# Nanobody mutations against a bacterial integral membrane protein

The starting design is a 114-residue nanobody that finds no reliable placement on its target, an integral membrane protein from bacteria. All structures and binding outcomes here come from computation, not experiment.

Target: MNWLHLAAYFFGGIFLANVVPHFVSGMMGQPFQTPFAKPPGHGLSSSTVNVIWGFFNAVVGYLLVVRVGNFDLRSTRDVVALAAGALLISLRLAKHFGQFHGGNAPERS

Starting design: QVQLVESGGGLVQAEGSLRLSCLVSGDLFEYYAKGWYRQAPGKQREFVARINYNGVTTYADSVRGRFTISKDNSKKTLYLQMGSLQPEDTAVYYCRLLSDDDYWGQGTQVTVSS

In silico complex, binder last:
């Protein structure tokens, strides 16, 4: 049992999931919250900065999953570890960004 | 601490107009989604309008085209311009700041007579 590899897959999933909001928003030409905008996590960074930030997260995710770990897509254990990290951060981000974009209180019109 | 204070309510005749204001004390007004809700006597509180951080607005179908939500970040004030008012718009109107702590104002009465 290699705990370093499972941890690498879990945190790799976190970074890979964090690509999605920044890369998508940036590619659609929309500013989005980043941890280094002012105030951190609340203020907006430009669409270009968000694309670059998304790419940075993708690189870190790759290094964790492929270079620190030896990820095997056919291994259920490896996939579950990655997916657990990805889901956890996705749910946390949904709550965090919902404060700004109205997602925490969806309204029927 | 964050406090929300509504004003601008009152009695108005049908087809009239009112402008509600909500003054928000504290920091971060401009970052959170914020909106208006209303509650008529004996009814559940219902959504009226919301404005997100980036200025995108959402309206309940019952008020679309008649009400306009807006904000002034420099004055930390949320507005609701209500036009073409009908007796069914009679309610207590509440200002809301959609943060993790979910802040509400005390409410302001709007009464529309026929």

Residues are numbered sequentially along each chain, without an antibody numbering scheme. Every mutation is in the nanobody, and each mutant is built from and compared with the best design so far, initially the starting design.

Mutant 1. Y to L at position 31, in CDR1, is expected to give a weaker binder. Leucine replaces an aromatic ring with a smaller, branched side chain. Neither version docks reliably, so contacts cannot explain the difference.

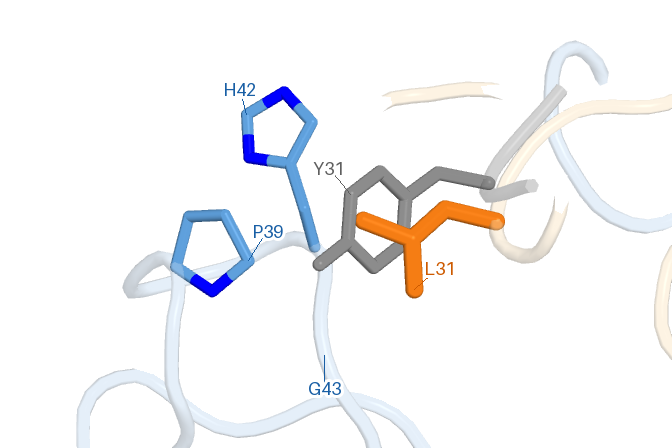
Y to L at position 31, with the old side chain gray, the new one orange and target P39, H42 and G43 blue. Here and below, any dashes link polar atoms that lie close in one sampled model; the description keeps to bonds found in a majority of the models.

Mutant 2. With Y to N at position 53, in CDR2, the design is expected to be a weaker binder. A short polar amide takes the ring's place, and the placement stays uncertain.

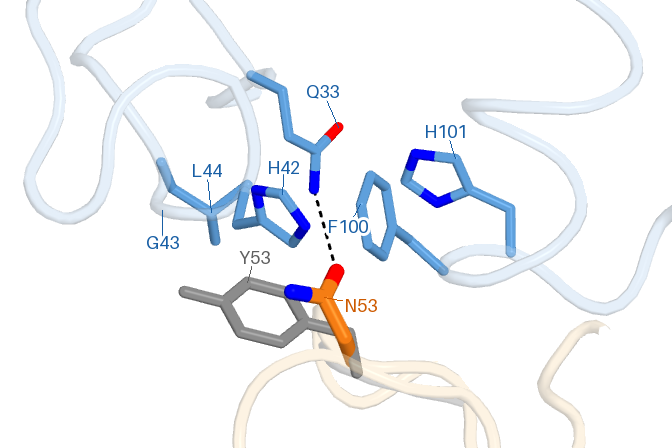
Y to N at position 53, shown with target L44, F100 and H101.

Mutant 3. Y to F at position 32 and A to S at position 33 are expected to make a weaker binder. CDR1 loses one hydroxyl and gains another, with no dependable pose to show which matters.

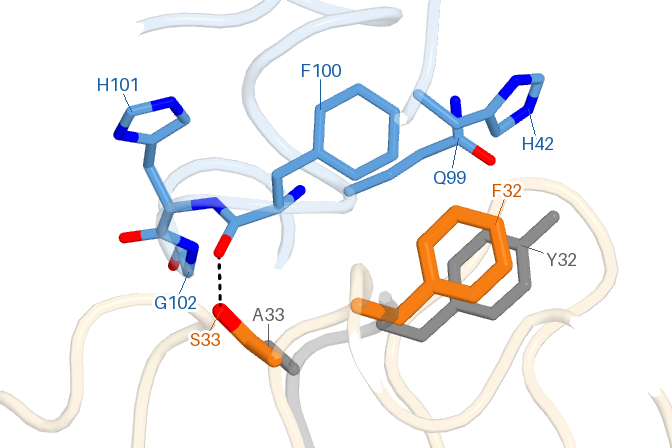
The mutations at positions 32 and 33, with target H42, Q99 and F100.

Mutant 4. Y to R at position 31 plus Y to T at position 32 is expected to yield a weaker binder. Two CDR1 rings give way to a charged side chain and a small polar one, and docking remains unresolved.

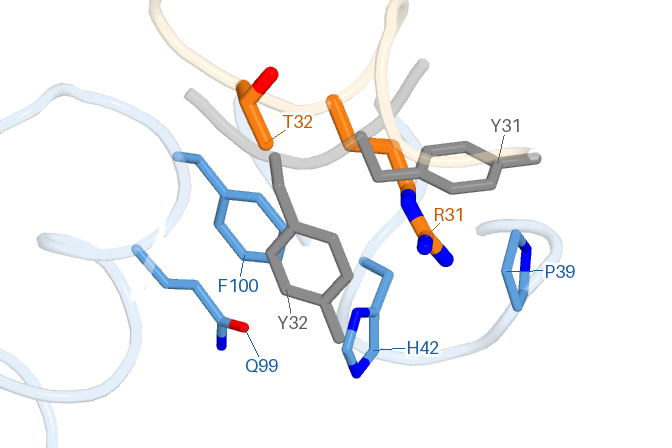
The mutations at positions 31 and 32, with target P39, H42, Q99 and F100.

Mutant 5. Combining Y to L at position 53 with R to H at position 96 is expected to produce a weaker binder. CDR2 loses a ring and CDR3 a long, positive side chain, but there is no trustworthy interface to interpret.

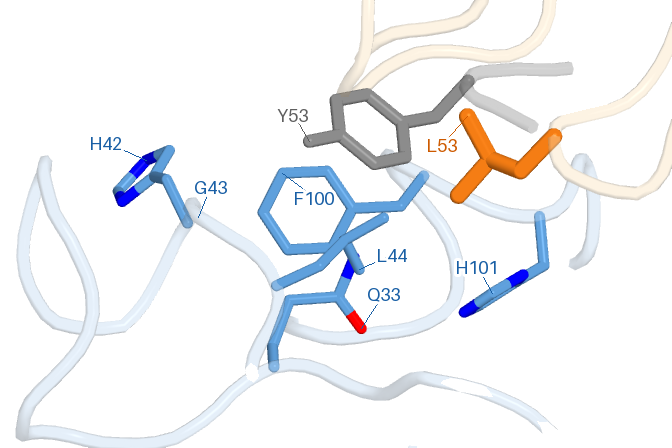
Y to L at position 53, shown with target L44, F100 and H101.

Mutant 6. With R to Y at position 96 and L to H at position 98, a weaker binder is expected. Two rings enter CDR3 and a positive charge leaves, while the pose remains unsettled.

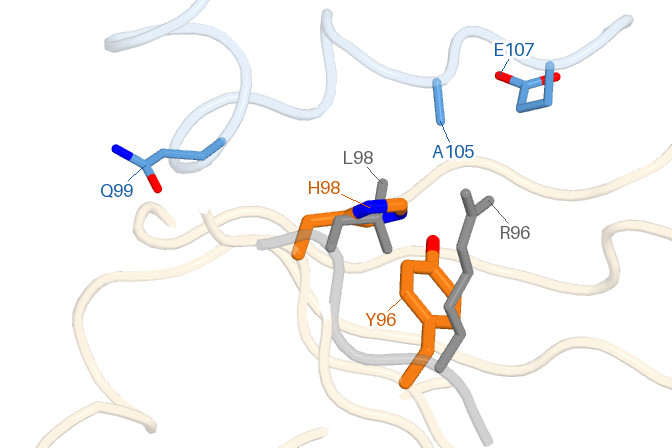
The mutations at positions 96 and 98, with target Q99, A105 and E107.

Mutant 7. A to K at position 33 is expected to give a weaker binder. A long, charged side chain replaces a methyl in CDR1, again without reliable contacts to explain the result.

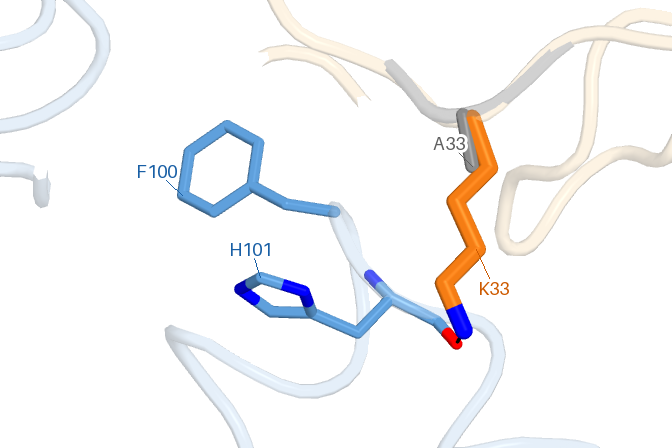
A to K at position 33, with the old binder laid onto the new pose beside target F100 and H101.

Mutant 8. N to L at position 52 and Y to F at position 53 are expected to make a stronger binder. A well-defined pose appears, with nanobody L52 against target H101 and nanobody F53 against target L44, F100 and H101. Both mutations remove polar groups from CDR2, which plausibly suits this patch of rings and leucine, though their shares cannot be separated. Both are carried forward.

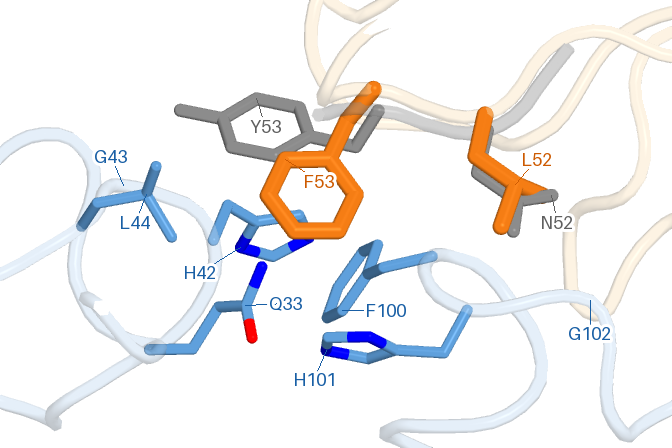
The mutations at positions 52 and 53, with target L44, F100 and H101.

Mutant 9. L to A at position 28 with R to Q at position 50 is expected to be a weaker binder. In CDR1, L28 only grazes target H42. In CDR2, R50 hydrogen-bonds to the backbone of target A105 and lies against target E107. The mutant no longer docks reliably, perhaps because glutamine lacks arginine's reach and charge, although the shortened leucine may contribute.

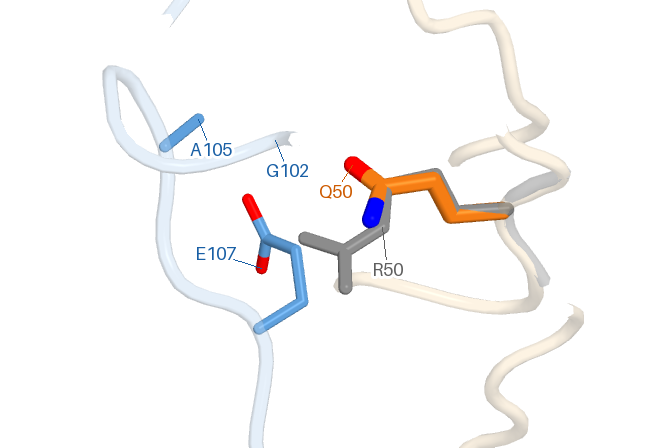
R to Q at position 50, shown with target G102, A105 and E107.

Mutant 10. Y to L at position 31, now alongside L52 and F53, is expected to give a weaker binder. The tyrosine rests on target P39, H42, G43 and F100, and with leucine the pose becomes uncertain. A flat ring probably covers this surface better than a branched chain.

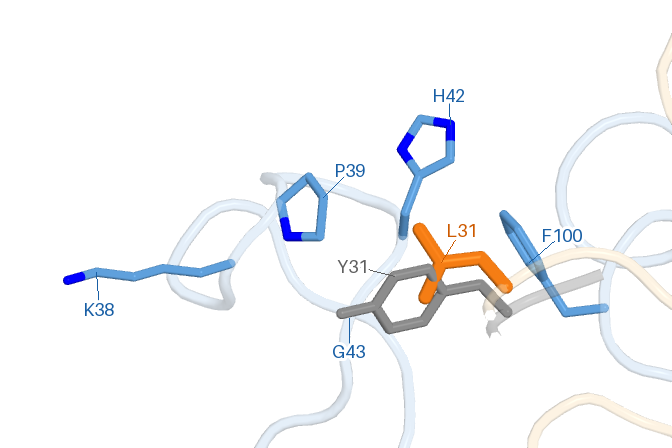
Y to L at position 31, shown with target P39, H42, G43 and F100.

Mutant 11. With L to N at position 52 and D to G at position 100, the design is expected to be a weaker binder. Beforehand, L52 touches target H101, while D100 in CDR3 lies against target Q99 and hydrogen-bonds to it through the backbone. The defined pose disappears, and either mutation could be responsible.

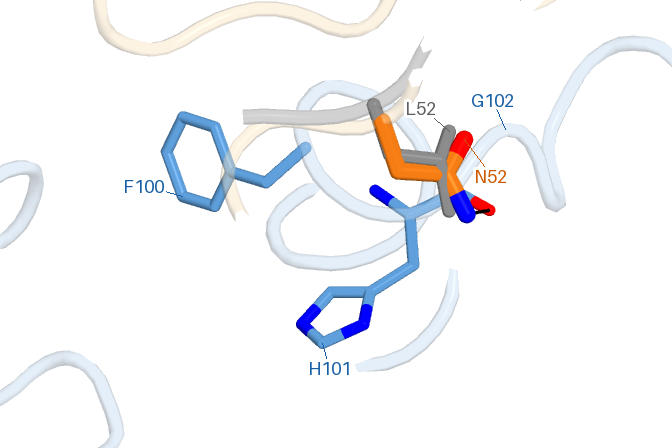
L to N at position 52, shown with target F100, H101 and G102.

Mutant 12. Y to F at position 31 and S to N at position 99 are expected to leave binding about unchanged. Phenylalanine keeps the tyrosine's partners, suggesting that the ring matters more than the hydroxyl. Nanobody position 99, in CDR3, just brushes target Q99 either way. Neither mutation is kept.

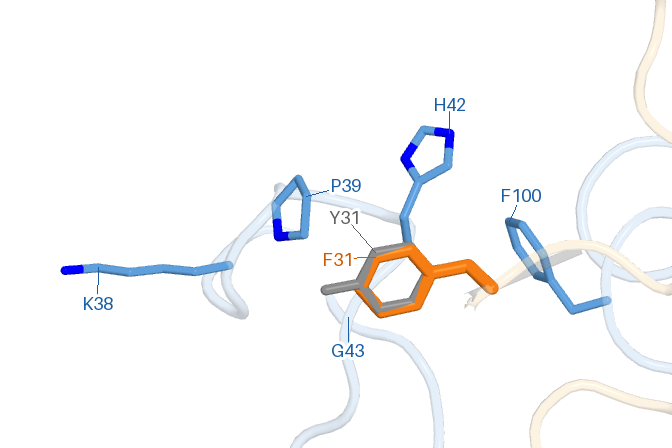
Y to F at position 31, shown with target P39, H42, G43 and F100.

Mutant 13. Y to W at position 31 is expected to make a stronger binder. Tryptophan meets the same target residues, P39, H42, G43 and F100, so its larger ring system probably covers them more fully. W31 joins the best design so far.

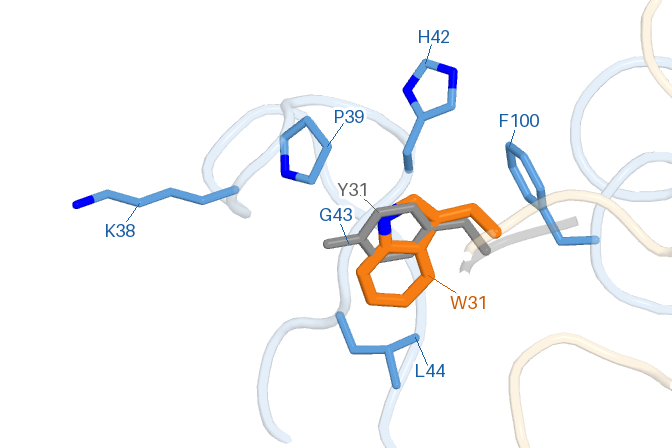
Y to W at position 31, shown with target P39, H42, G43 and F100.

Mutant 14. Y to G at position 32 plus F to Y at position 53 is expected to yield a much weaker binder. Y32 packs against target H42, Q99 and F100, whereas glycine only skims the last two. Position 53 keeps its partners. Nanobody D100 gains a hydrogen bond to target H42, and nanobody L98 leaves target A105. The missing ring is a likely cause, but the added hydroxyl may also cost something.

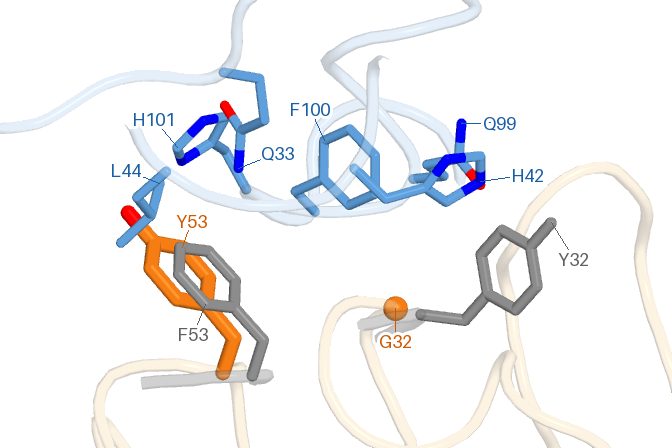
The mutations at positions 32 and 53, with target H42, L44, Q99, F100 and H101.

Mutant 15. With T to M at position 58 and D to G at position 100, about equal binding is expected. In CDR2, position 58 shifts from target S109 to E107 and R108. Glycine keeps the backbone hydrogen bond to target Q99 but loses the aspartate's other contacts with it. Nanobody R64 gains a hydrogen bond to target S109, while nanobody Y32 stops packing against target H42. Gains and losses may cancel, and neither mutation is kept.

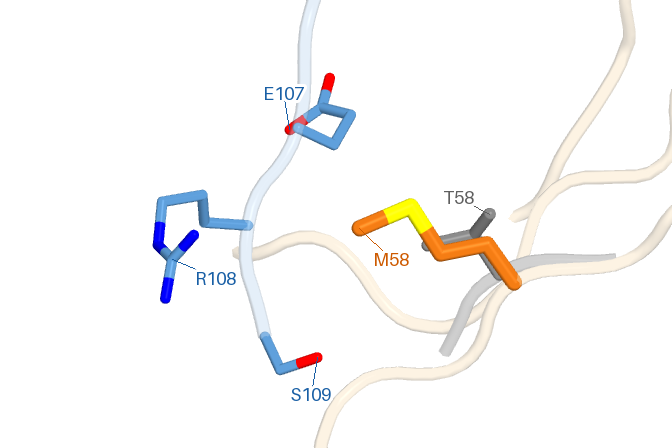
T to M at position 58, shown with target E107, R108 and S109.

Mutant 16. W to G at position 31 and F to Y at position 53 are expected to produce a much weaker binder. Both original rings lean on target F100 and its surroundings, and the mutant has no reliable pose. Since mutant 14 still docks with Y53, stripping the side chain from position 31 seems the likelier reason.

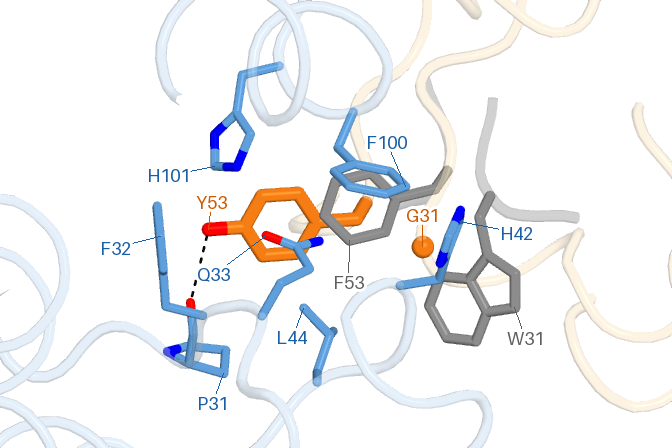
The mutations at positions 31 and 53, with target H42, L44, F100 and H101.

Mutant 17. T to M at position 58 with S to Q at position 99 is expected to be a much stronger binder. Methionine keeps the contact with target S109 and also reaches target E107, while the new glutamine still only grazes target Q99. Nanobody R50 gains a hydrogen bond to the backbone of target G102 and packs against target A105, and nanobody L98 now meets target G102. The pair may seat the nanobody better along this loop, but neither mutation is tested alone. Both are carried forward.

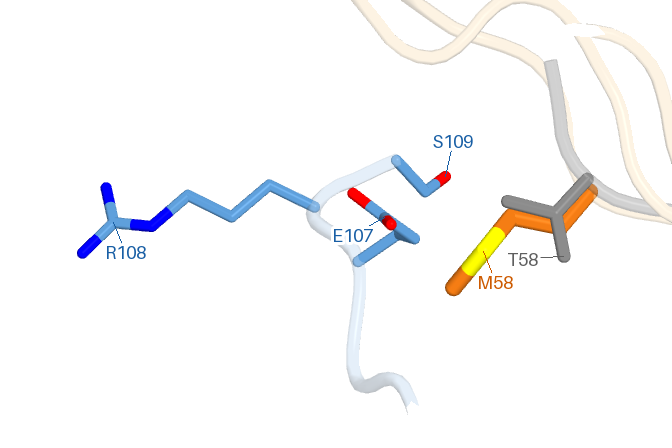
T to M at position 58, shown with target E107, R108 and S109.

Mutant 18. With W to Y at position 31 and L to N at position 52, a much weaker binder is expected. Tyrosine keeps the tryptophan's partners, and asparagine still touches target H101, adding a hydrogen bond to its backbone. Nanobody F53 gains contact with target Q33 and a backbone hydrogen bond with target F100, while nanobody R50 shifts its packing from target A105 to G102. These contacts do not explain the drop, though reduced nonpolar surface may.

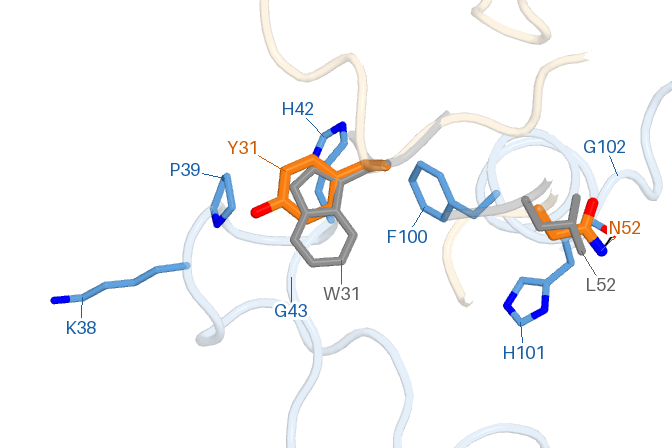
The mutations at positions 31 and 52, with target P39, H42, F100 and H101.

Mutant 17 is the best design overall. It carries W31, L52, F53, M58 and Q99, has a well-defined modelled interface, and is expected to be a much stronger binder than the starting design.

Final design: QVQLVESGGGLVQAEGSLRLSCLVSGDLFEWYAKGWYRQAPGKQREFVARILFNGVTMYADSVRGRFTISKDNSKKTLYLQMGSLQPEDTAVYYCRLLQDDDYWGQGTQVTVSS

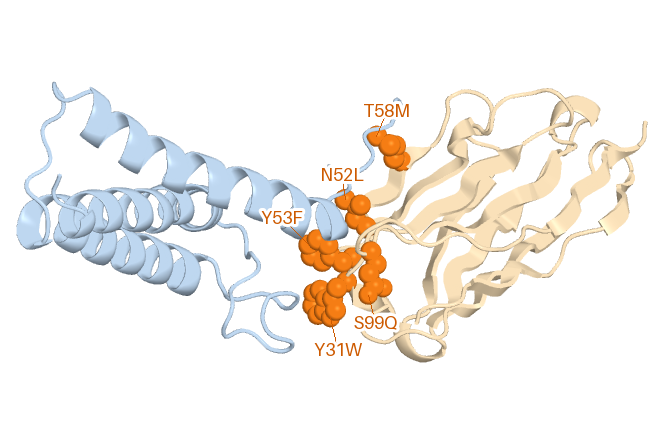
The final complex, with the target pale blue, the nanobody pale orange and side chains that differ from the start as orange spheres.

The predictions favor aromatic and nonpolar side chains around the target's helical F100 and H101 and the loop residues P39, H42, G43 and L44. Nanobody position 31 does best with tryptophan, supported by Y32, which hydrogen-bonds to target H42, and by the L52 and F53 pair. Nanobody A33 and D100 hold target Q99 through backbone hydrogen bonds.

Along the target loop from G102 to S109, the predictions favor mixed chemistry. Nanobody R50 hydrogen-bonds to the target backbone, while L98 and M58, the latter paired with nanobody Q99, supply packing. Target E107 forms a salt bridge with nanobody R96 and contacts framework residues Y37 and F47.

The models argue against leucine at position 31. They also disfavor, though only in double mutants, glycine at 31 or 32, glutamine at 50, and a return to asparagine at 52 or tyrosine at 53. Extra hydrogen bonds do not by themselves signal stronger predicted binding when nonpolar packing is given up.